Substitutions in a minibinder against protoporphyrinogen IX dehydrogenase

The target was protoporphyrinogen IX dehydrogenase [quinone] from Bacteroidota.

Target sequence: MKKIAIIYASVDGQTLKISKRISAQLRSKDYVVDMTEITNCNYRLSDYELVVIGASIRYGKHAKKVNRFIIENQSFLKTIKTAFFSVNLVARKSNKNTFDSNPYVQKFIQNIGWKPTIIDVFAGKLDYDSYPFYDKMLIKIIMKITKGPTKTNGPLEYTDWNRVDDFIKRLEVLLVDSRTSILSYL

Starting binder sequence: QSIRDEARDALKDDYPDFSGEEIEEILDAFLEALRSNPGKSPEEMDALVDELAPSFFKFAREYRERRR

Folding the sequences together gives this model.
Amino acid sequence: MKKIAIIYASVDGQTLKISKRISAQLRSKDYVVDMTEITNCNYRLSDYELVVIGASIRYGKHAKKVNRFIIENQSFLKTIKTAFFSVNLVARKSNKNTFDSNPYVQKFIQNIGWKPTIIDVFAGKLDYDSYPFYDKMLIKIIMKITKGPTKTNGPLEYTDWNRVDDFIKRLEVLLVDSRTSILSYL
Amino acid sequence: QSIRDEARDALKDDYPDFSGEEIEEILDAFLEALRSNPGKSPEEMDALVDELAPSFFKFAREYRERRR
Repeated sequence: MKKIAIIYASVDGQTLKISKRISAQLRSKDYVVDMTEITNCNYRLSDYELVVIGASIRYGKHAKKVNRFIIENQSFLKTIKTAFFSVNLVARKSNKNTFDSNPYVQKFIQNIGWKPTIIDVFAGKLDYDSYPFYDKMLIKIIMKITKGPTKTNGPLEYTDWNRVDDFIKRLEVLLVDSRTSILSYL
Repeated sequence: QSIRDEARDALKDDYPDFSGEEIEEILDAFLEALRSNPGKSPEEMDALVDELAPSFFKFAREYRERRR
């Protein structure tokens, strides 16, 4: 039985947290899941029936290591089942919280020339207490300008876990379809 | 510098007419203004944040008028 790979690039831990949820749910369904941070990835991708890539795609800054990984493996990634999810604060807005409604992820996919089988976007978190002083003040200015929160009481997690769970269910459907084709004719 | 990335995304999302270079210049100008006010208390720094937002709105309005 082939395995599932989850390859993530996480900055503040939220992409990792989502990746852990995906891994745990798939393992509870008896899938074998290997999970790693993208800079540590030495997986032979031909060993996997599904590759899930999670990263923060942001306007004006590309995740260089994610972009490089996809480009270097692009010919192979086009031959297998793949999924991609992005995590960012803009996705907290209801008009930007899906792939179809998030122009930053759409632009990334268009520019890289690779289209995963399943694509989604999830909101991240805002945690002023964790930020260096001048970075904290900078983001406070921008939040005031854009009418976001300028103070928090601990981390403010915007992630919609129901949407994460829906994404996982879509992965499960994809995996079942690949496994049951011959049996459906018996 | 993940926090600067979040600031960039938020500003570009609400002000898509600014180029990427213009966004970076605005962020740098905000950081310069903050760093030019050392030794302020947290309350004084919050007040500075409250002052900088109106200045930006004036700049952004005039910028758009000149480009049209």

All structures and outcomes below were computed with a structural model, and none was verified by measurement.

Round 1. Q1S came out ahead of the starting design in the prediction. Gln1, at the binder's N-terminus, had only grazed target Asp135, whereas serine formed a hydrogen bond with it. A short hydroxyl side chain can donate to a carboxylate with little flexibility to give up, which may explain the gain, although binder Glu6 lost contact with target Leu89. This variant became the template.

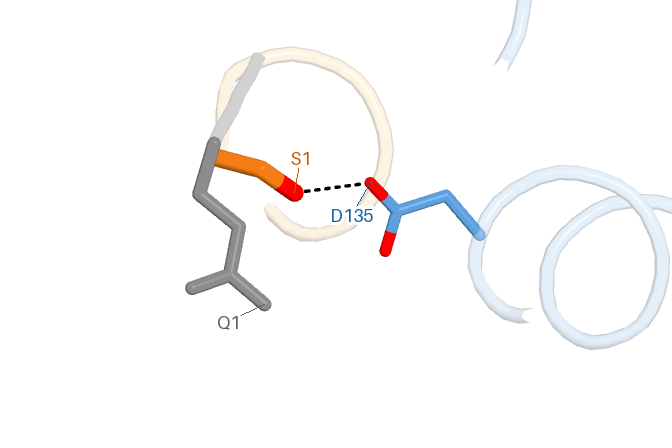
Q1S beside target Asp135, with the old side chain in gray, the new one in orange and target residues in blue. Only one of the repeated predictions is pictured each time, with dashes for its possible hydrogen bonds; some don't hold up in repeat predictions, and the text doesn't count them.

Round 2. M45L made the predicted affinity much lower. Met45, in the binder's third helix, had rested against target Phe133 and Met137, and with leucine the model found no reliable binding arrangement. Leucine is also hydrophobic but is shorter and branched, so it may have lacked the reach needed for this patch. Met45 was retained.

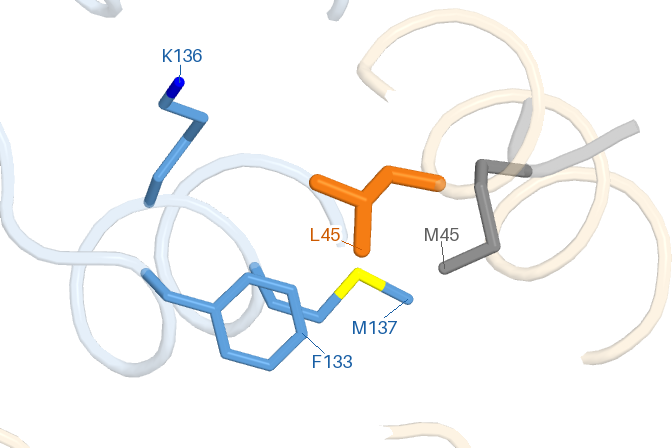
M45L with target Phe133, Lys136 and Met137.

Round 3. L11T was predicted to destabilize the complex severely. Leu11, in the binder's first helix, had made a hydrophobic contact with target Ile142, and the variant could not be placed on the target with confidence. Threonine is smaller, more polar and less favorable in a helix, any of which could have contributed. The template was unchanged.

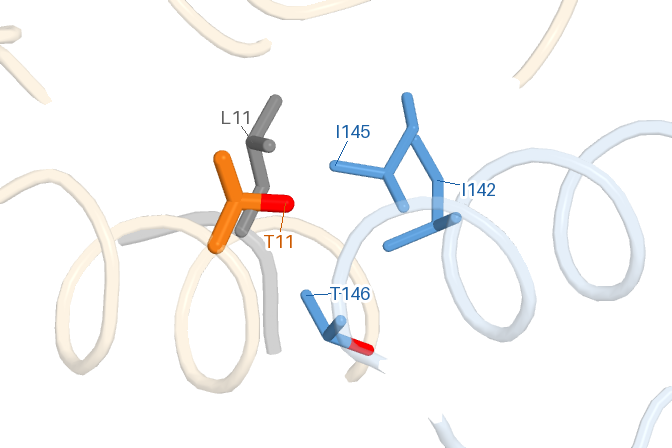
L11T, overlaid on the earlier design's pose, with target Ile142, Ile145 and Thr146.

Round 4. For D9E, the predicted effect was strongly negative. In the template, Asp9 of the first helix formed a backbone hydrogen bond to target Tyr104, and in the starting design it had also bonded to the backbone of target Tyr59. The glutamate variant had no dependable docked structure. Because the charge was preserved, the extra length was the likely problem, and the substitution was dropped.

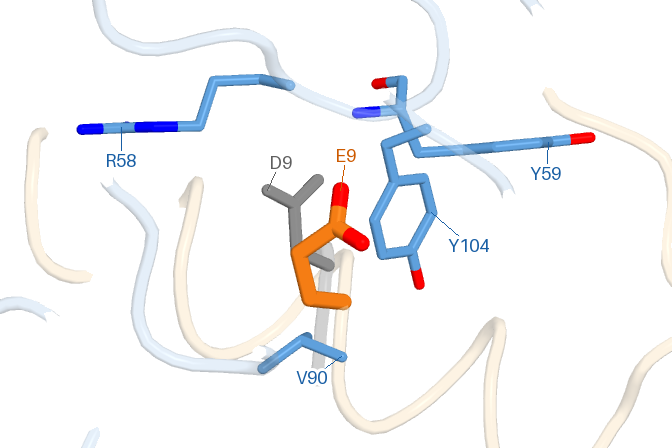
D9E, superimposed on the earlier design's pose, with target Arg58, Tyr59, Val90 and Tyr104.

Round 5. D9S also fell far behind the template in the prediction, again leaving the binder's position uncertain. Serine keeps the backbone atoms, so the bond to target Tyr104 did not by itself explain the failure. Together with round 4, this suggested that the site needed a carboxylate at aspartate's particular reach. Asp9 stayed.

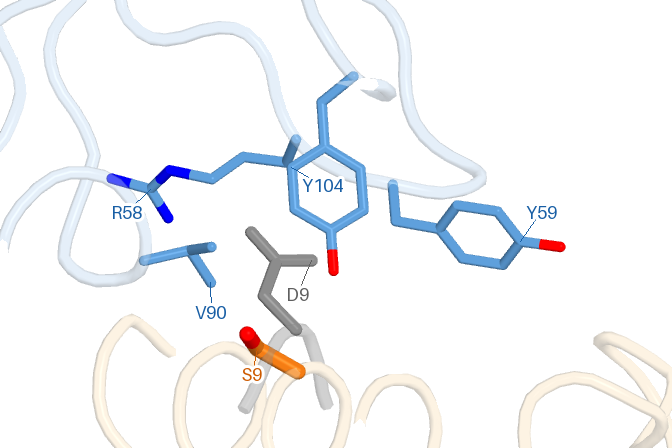
D9S, laid over the earlier design's pose, with target Arg58, Tyr59, Val90 and Tyr104.

Round 6. The modelled interaction got much weaker with D13Q. Asp13, late in the first helix, had formed salt bridges with target Lys93 and Lys96 and touched Val90 and Tyr104. Glutamine lost the salt bridges but lay against target Val90, Lys96 and Tyr104, with a backbone hydrogen bond to the last. Binder Glu6 and Lys12 gained contacts with target Leu89 and Tyr104, respectively. These additions apparently did not offset having a longer, uncharged side chain beside the lysines, and Asp13 was kept.

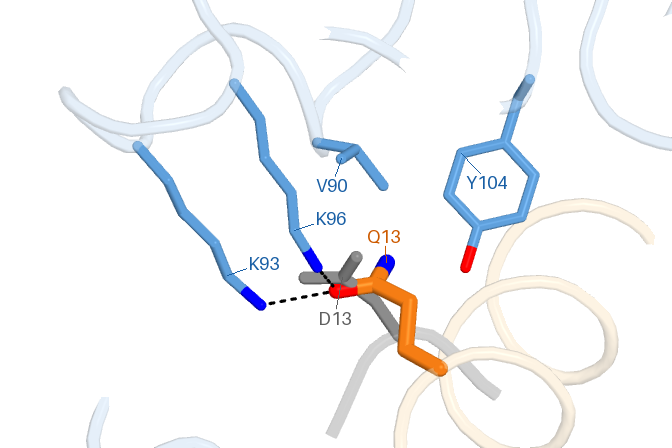
D13Q with target Val90, Lys93, Lys96 and Tyr104.

Round 7. With A10L, the predicted affinity was higher. Ala10, in the first helix, had only brushed target Val90, Ile142, Met143 and Thr146. Leucine reached far enough to pack against target Leu89 and Ile142, probably filling a hydrophobic space that alanine left open. Binder Glu6 regained target Leu89 and binder Asp9 settled against target Tyr104, while binder Ala7 and Leu31 lost their contacts with target Ile142 and Tyr134, respectively. Leu10 joined Ser1 in the template.

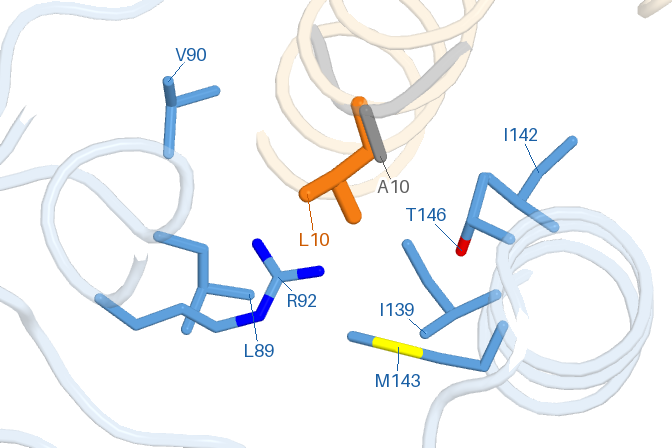
A10L among target Leu89, Val90, Arg92, Ile139, Ile142, Met143 and Thr146.

Round 8. D46Y had a large negative predicted effect. Asp46, in the third helix, had formed salt bridges with target Lys140 and Lys151, whereas tyrosine merely leaned on Lys140. Binder Ala7 recovered target Ile142, but binder Asp5 lost target Arg58, and binder Asp9 lost its backbone bond to target Tyr104. The lysines presumably favored an acidic partner, and the ring's bulk may have added to the cost. The substitution was discarded.

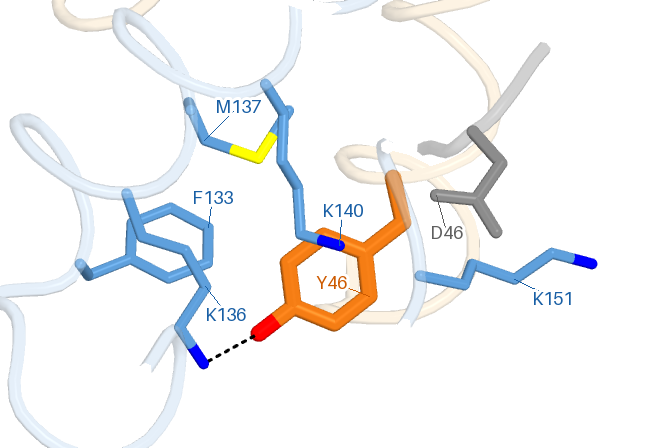
D46Y with target Phe133, Lys136, Met137, Lys140 and Lys151.

Round 9. R8I+K12F+M45Y+F56V came out behind in the prediction. In the first helix, Ile8 kept arginine's contact with target Tyr59, and Phe12 packed against target Tyr104, which lysine had hardly reached. In the third, Tyr45 still met target Phe133 and Met137, and Val56 still met Ile145. The binder gained contacts with target Arg58 and Leu138, but its Leu10 lost target Ile142, and its Phe30 lost both Ile142 and Ile145. Looser packing on these isoleucines may have caused the decline, although no single substitution could be blamed. None was adopted.

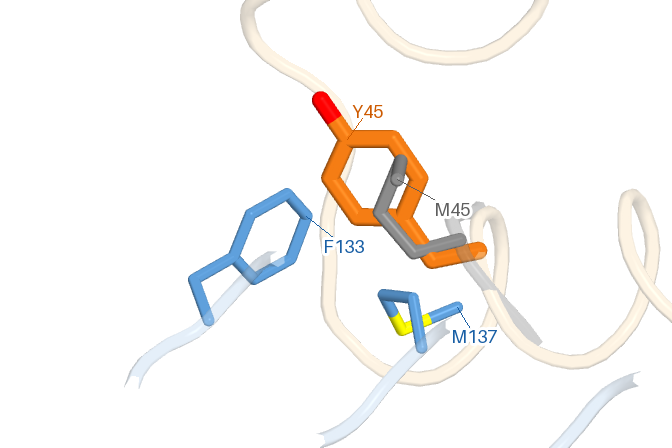
M45Y with target Phe133 and Met137.

Round 10. S2M+I3V+D13S+L34I was predicted to stabilize the complex. Most of the substituted positions kept their target partners: Met2 touched Val11, Val3 touched Tyr131, Asp135 and Ile139, and Ile34 in the second helix touched Tyr134, Met137 and Ile141. Ser13 stayed against target Val90 and traded the salt bridges with Lys93 and Lys96 for a hydrogen bond to Lys96. Binder Ala7, Leu10 and Leu31 gained contacts with target Ile142, Val90 and Tyr134, respectively, suggesting a closer hydrophobic fit that could not be credited to any one substitution. Charge at position 13 was evidently dispensable in this setting, so glutamine's length may have mattered in round 6. All four substitutions entered the template.

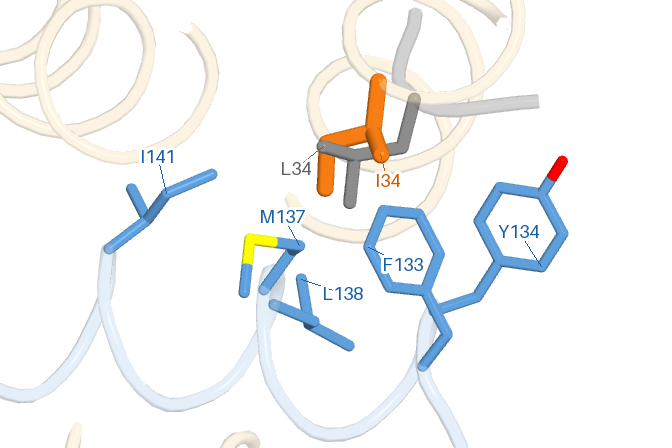
L34I with target Phe133, Tyr134, Met137, Leu138 and Ile141.

Round 11. R4Y+E6Q+D46G+D50N lowered the predicted affinity. In the first helix, Tyr4 touched target Leu138 as arginine had. Gln6 still touched target Leu89 but lost glutamate's salt bridge with Arg58, its hydrogen bond to the Leu89 backbone and its contact with Ile139. In the third helix, Gly46 gave up the salt bridges with target Lys140 and Lys151, and Asn50 replaced a salt bridge to Lys144 with a hydrogen bond. Binder Leu27 and Ile34 picked up target Leu138, while binder Asp5 lost target Tyr59. Removing acids that faced basic target residues was a plausible cause, though the individual effects were not separated. The template was retained.

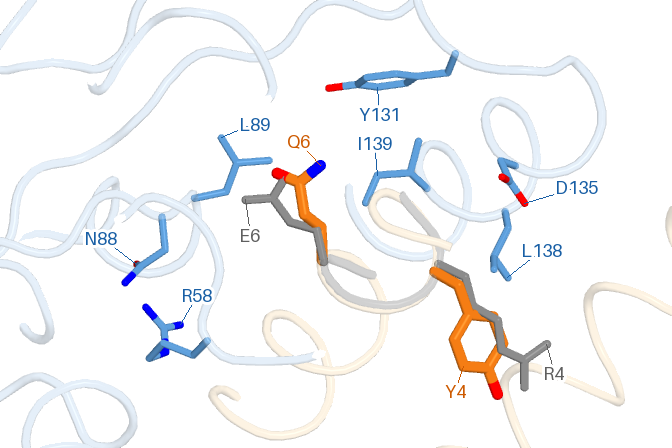
E6Q and R4Y with target Arg58, Asn88, Leu89, Tyr131, Asp135, Leu138 and Ile139.

Round 12. G20D left the modelled interaction essentially unchanged. Neither glycine nor aspartate at this position in the second helix made a persistent contact with the target, so the added charge presumably had no partner. Gly20 remained.

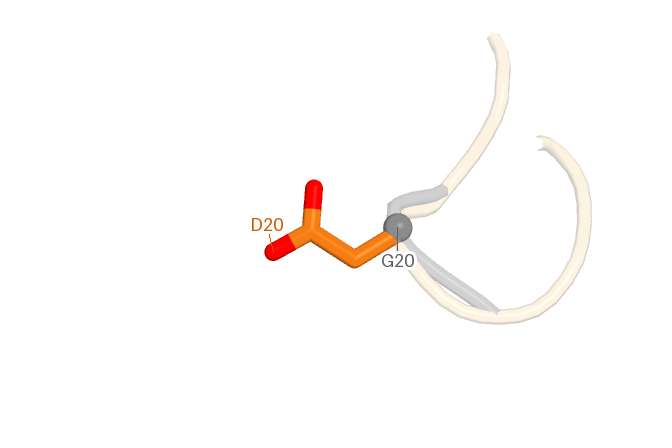
G20D, with no target residue near enough to be drawn.

Round 13. V3M+D5M+L10Y+D14Q, all in the first helix, was predicted to destabilize the complex greatly. In the template, Val3 had contacted target Tyr131, Asp135 and Ile139, and Asp5 had contacted Arg58 and Tyr59. Leu10 had nestled among target Leu89, Val90, Ile139 and Ile142, and Asp14 had paired with Lys93 and touched Thr146. The variant yielded no trustworthy complex. Crowding by tyrosine and the loss of acidic groups were possible causes that could not be told apart, and the set was rejected.

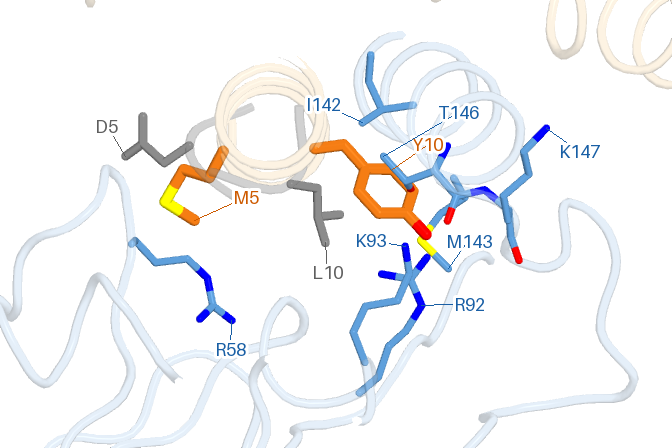
L10Y and D5M, overlaid on the earlier design's pose, with target Arg58, Arg92, Lys93, Ile142, Met143, Thr146 and Lys147.

Round 14. R8H came out about level with the template in the prediction. Histidine lay against target Tyr59 as arginine had, and binder Leu27 gained a contact with target Leu138. Both side chains end in a flat group that can rest on an aromatic ring, which may explain their equivalence. Arg8 was kept.

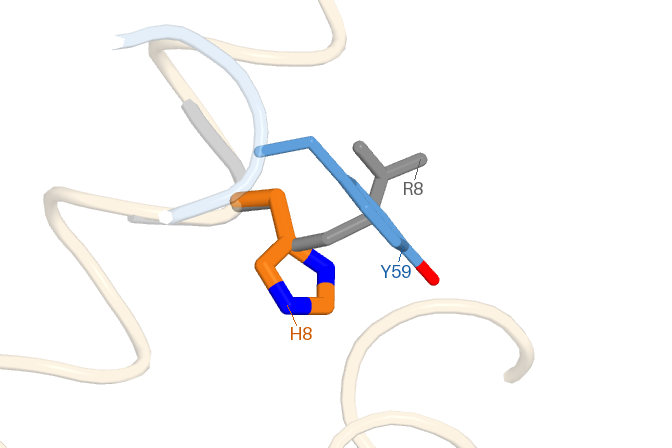
R8H beside target Tyr59.

Round 15. The modelled interaction got weaker with R8E. Glutamate made only a marginal contact with target Tyr59, and binder Asp5 also lost that residue, while binder Leu31 lost target Tyr134. New contacts from binder Asp9 to target Arg58 and from binder Val49 to target Lys144 did not compensate. A carboxylate was probably a poorer partner for the tyrosine ring than arginine or histidine, and it was not carried forward.

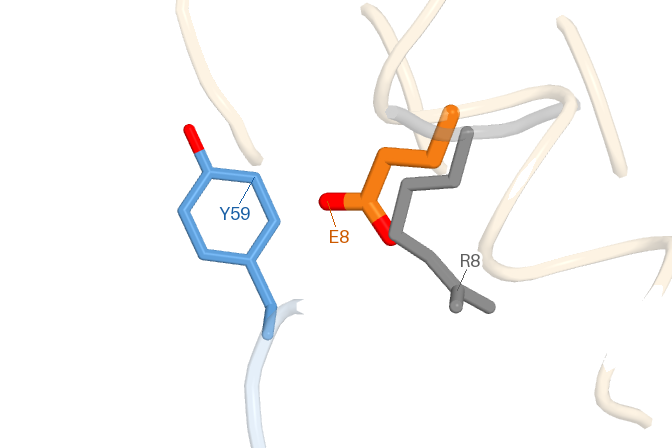
R8E beside target Tyr59.

The best design was the template from round 10, carrying Q1S+S2M+I3V+A10L+D13S+L34I. Its interface was modelled with confidence, and its predicted affinity was much higher than that of the starting design.

Final binder sequence: SMVRDEARDLLKSDYPDFSGEEIEEILDAFLEAIRSNPGKSPEEMDALVDELAPSFFKFAREYRERRR

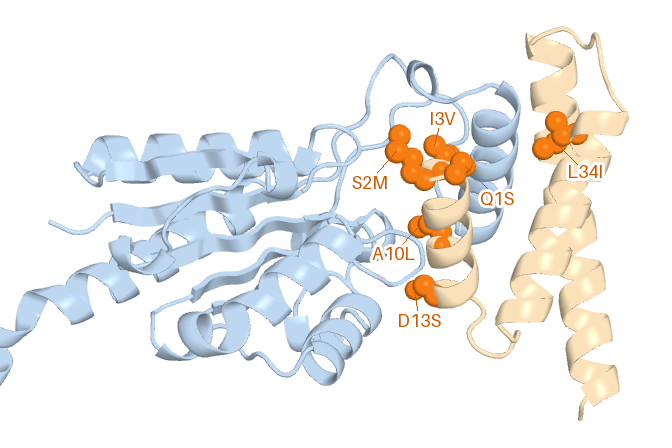
The whole final complex, with the target in pale blue, the binder in pale orange and side chains that differ from the start as orange spheres.

The predictions favored a binder that covered the target's hydrophobic helical face, formed by Phe133, Tyr134, Met137, Leu138, Ile139, Ile141, Ile142 and Ile145. Binder Val3, Leu10, Leu11, Phe30, Leu31, Ile34 and Met45 supplied much of this packing, supported by Phe56 and Phe57. Shape appeared to matter as well as hydrophobicity: leucine was preferred to alanine at position 10 and to threonine at 11, but methionine was preferred to leucine at 45.

Around that face, the predictions favored aspartate at binder position 9, near target Tyr59 and Tyr104, and at position 46, facing Lys140 and Lys151. Binder Glu6, Asp14 and Asp50 paired with target Arg58, Lys93 and Lys144, respectively, although their value was tested only in combinations. Serine suited position 1 beside target Asp135, a short polar residue suited position 13 beside Lys96, and arginine or histidine suited position 8 beside Tyr59. The changes to avoid, according to the model, were lengthening or removing the acid at 9, placing glutamine at 13 or glutamate at 8, and neutralizing the acids that faced the target's basic residues.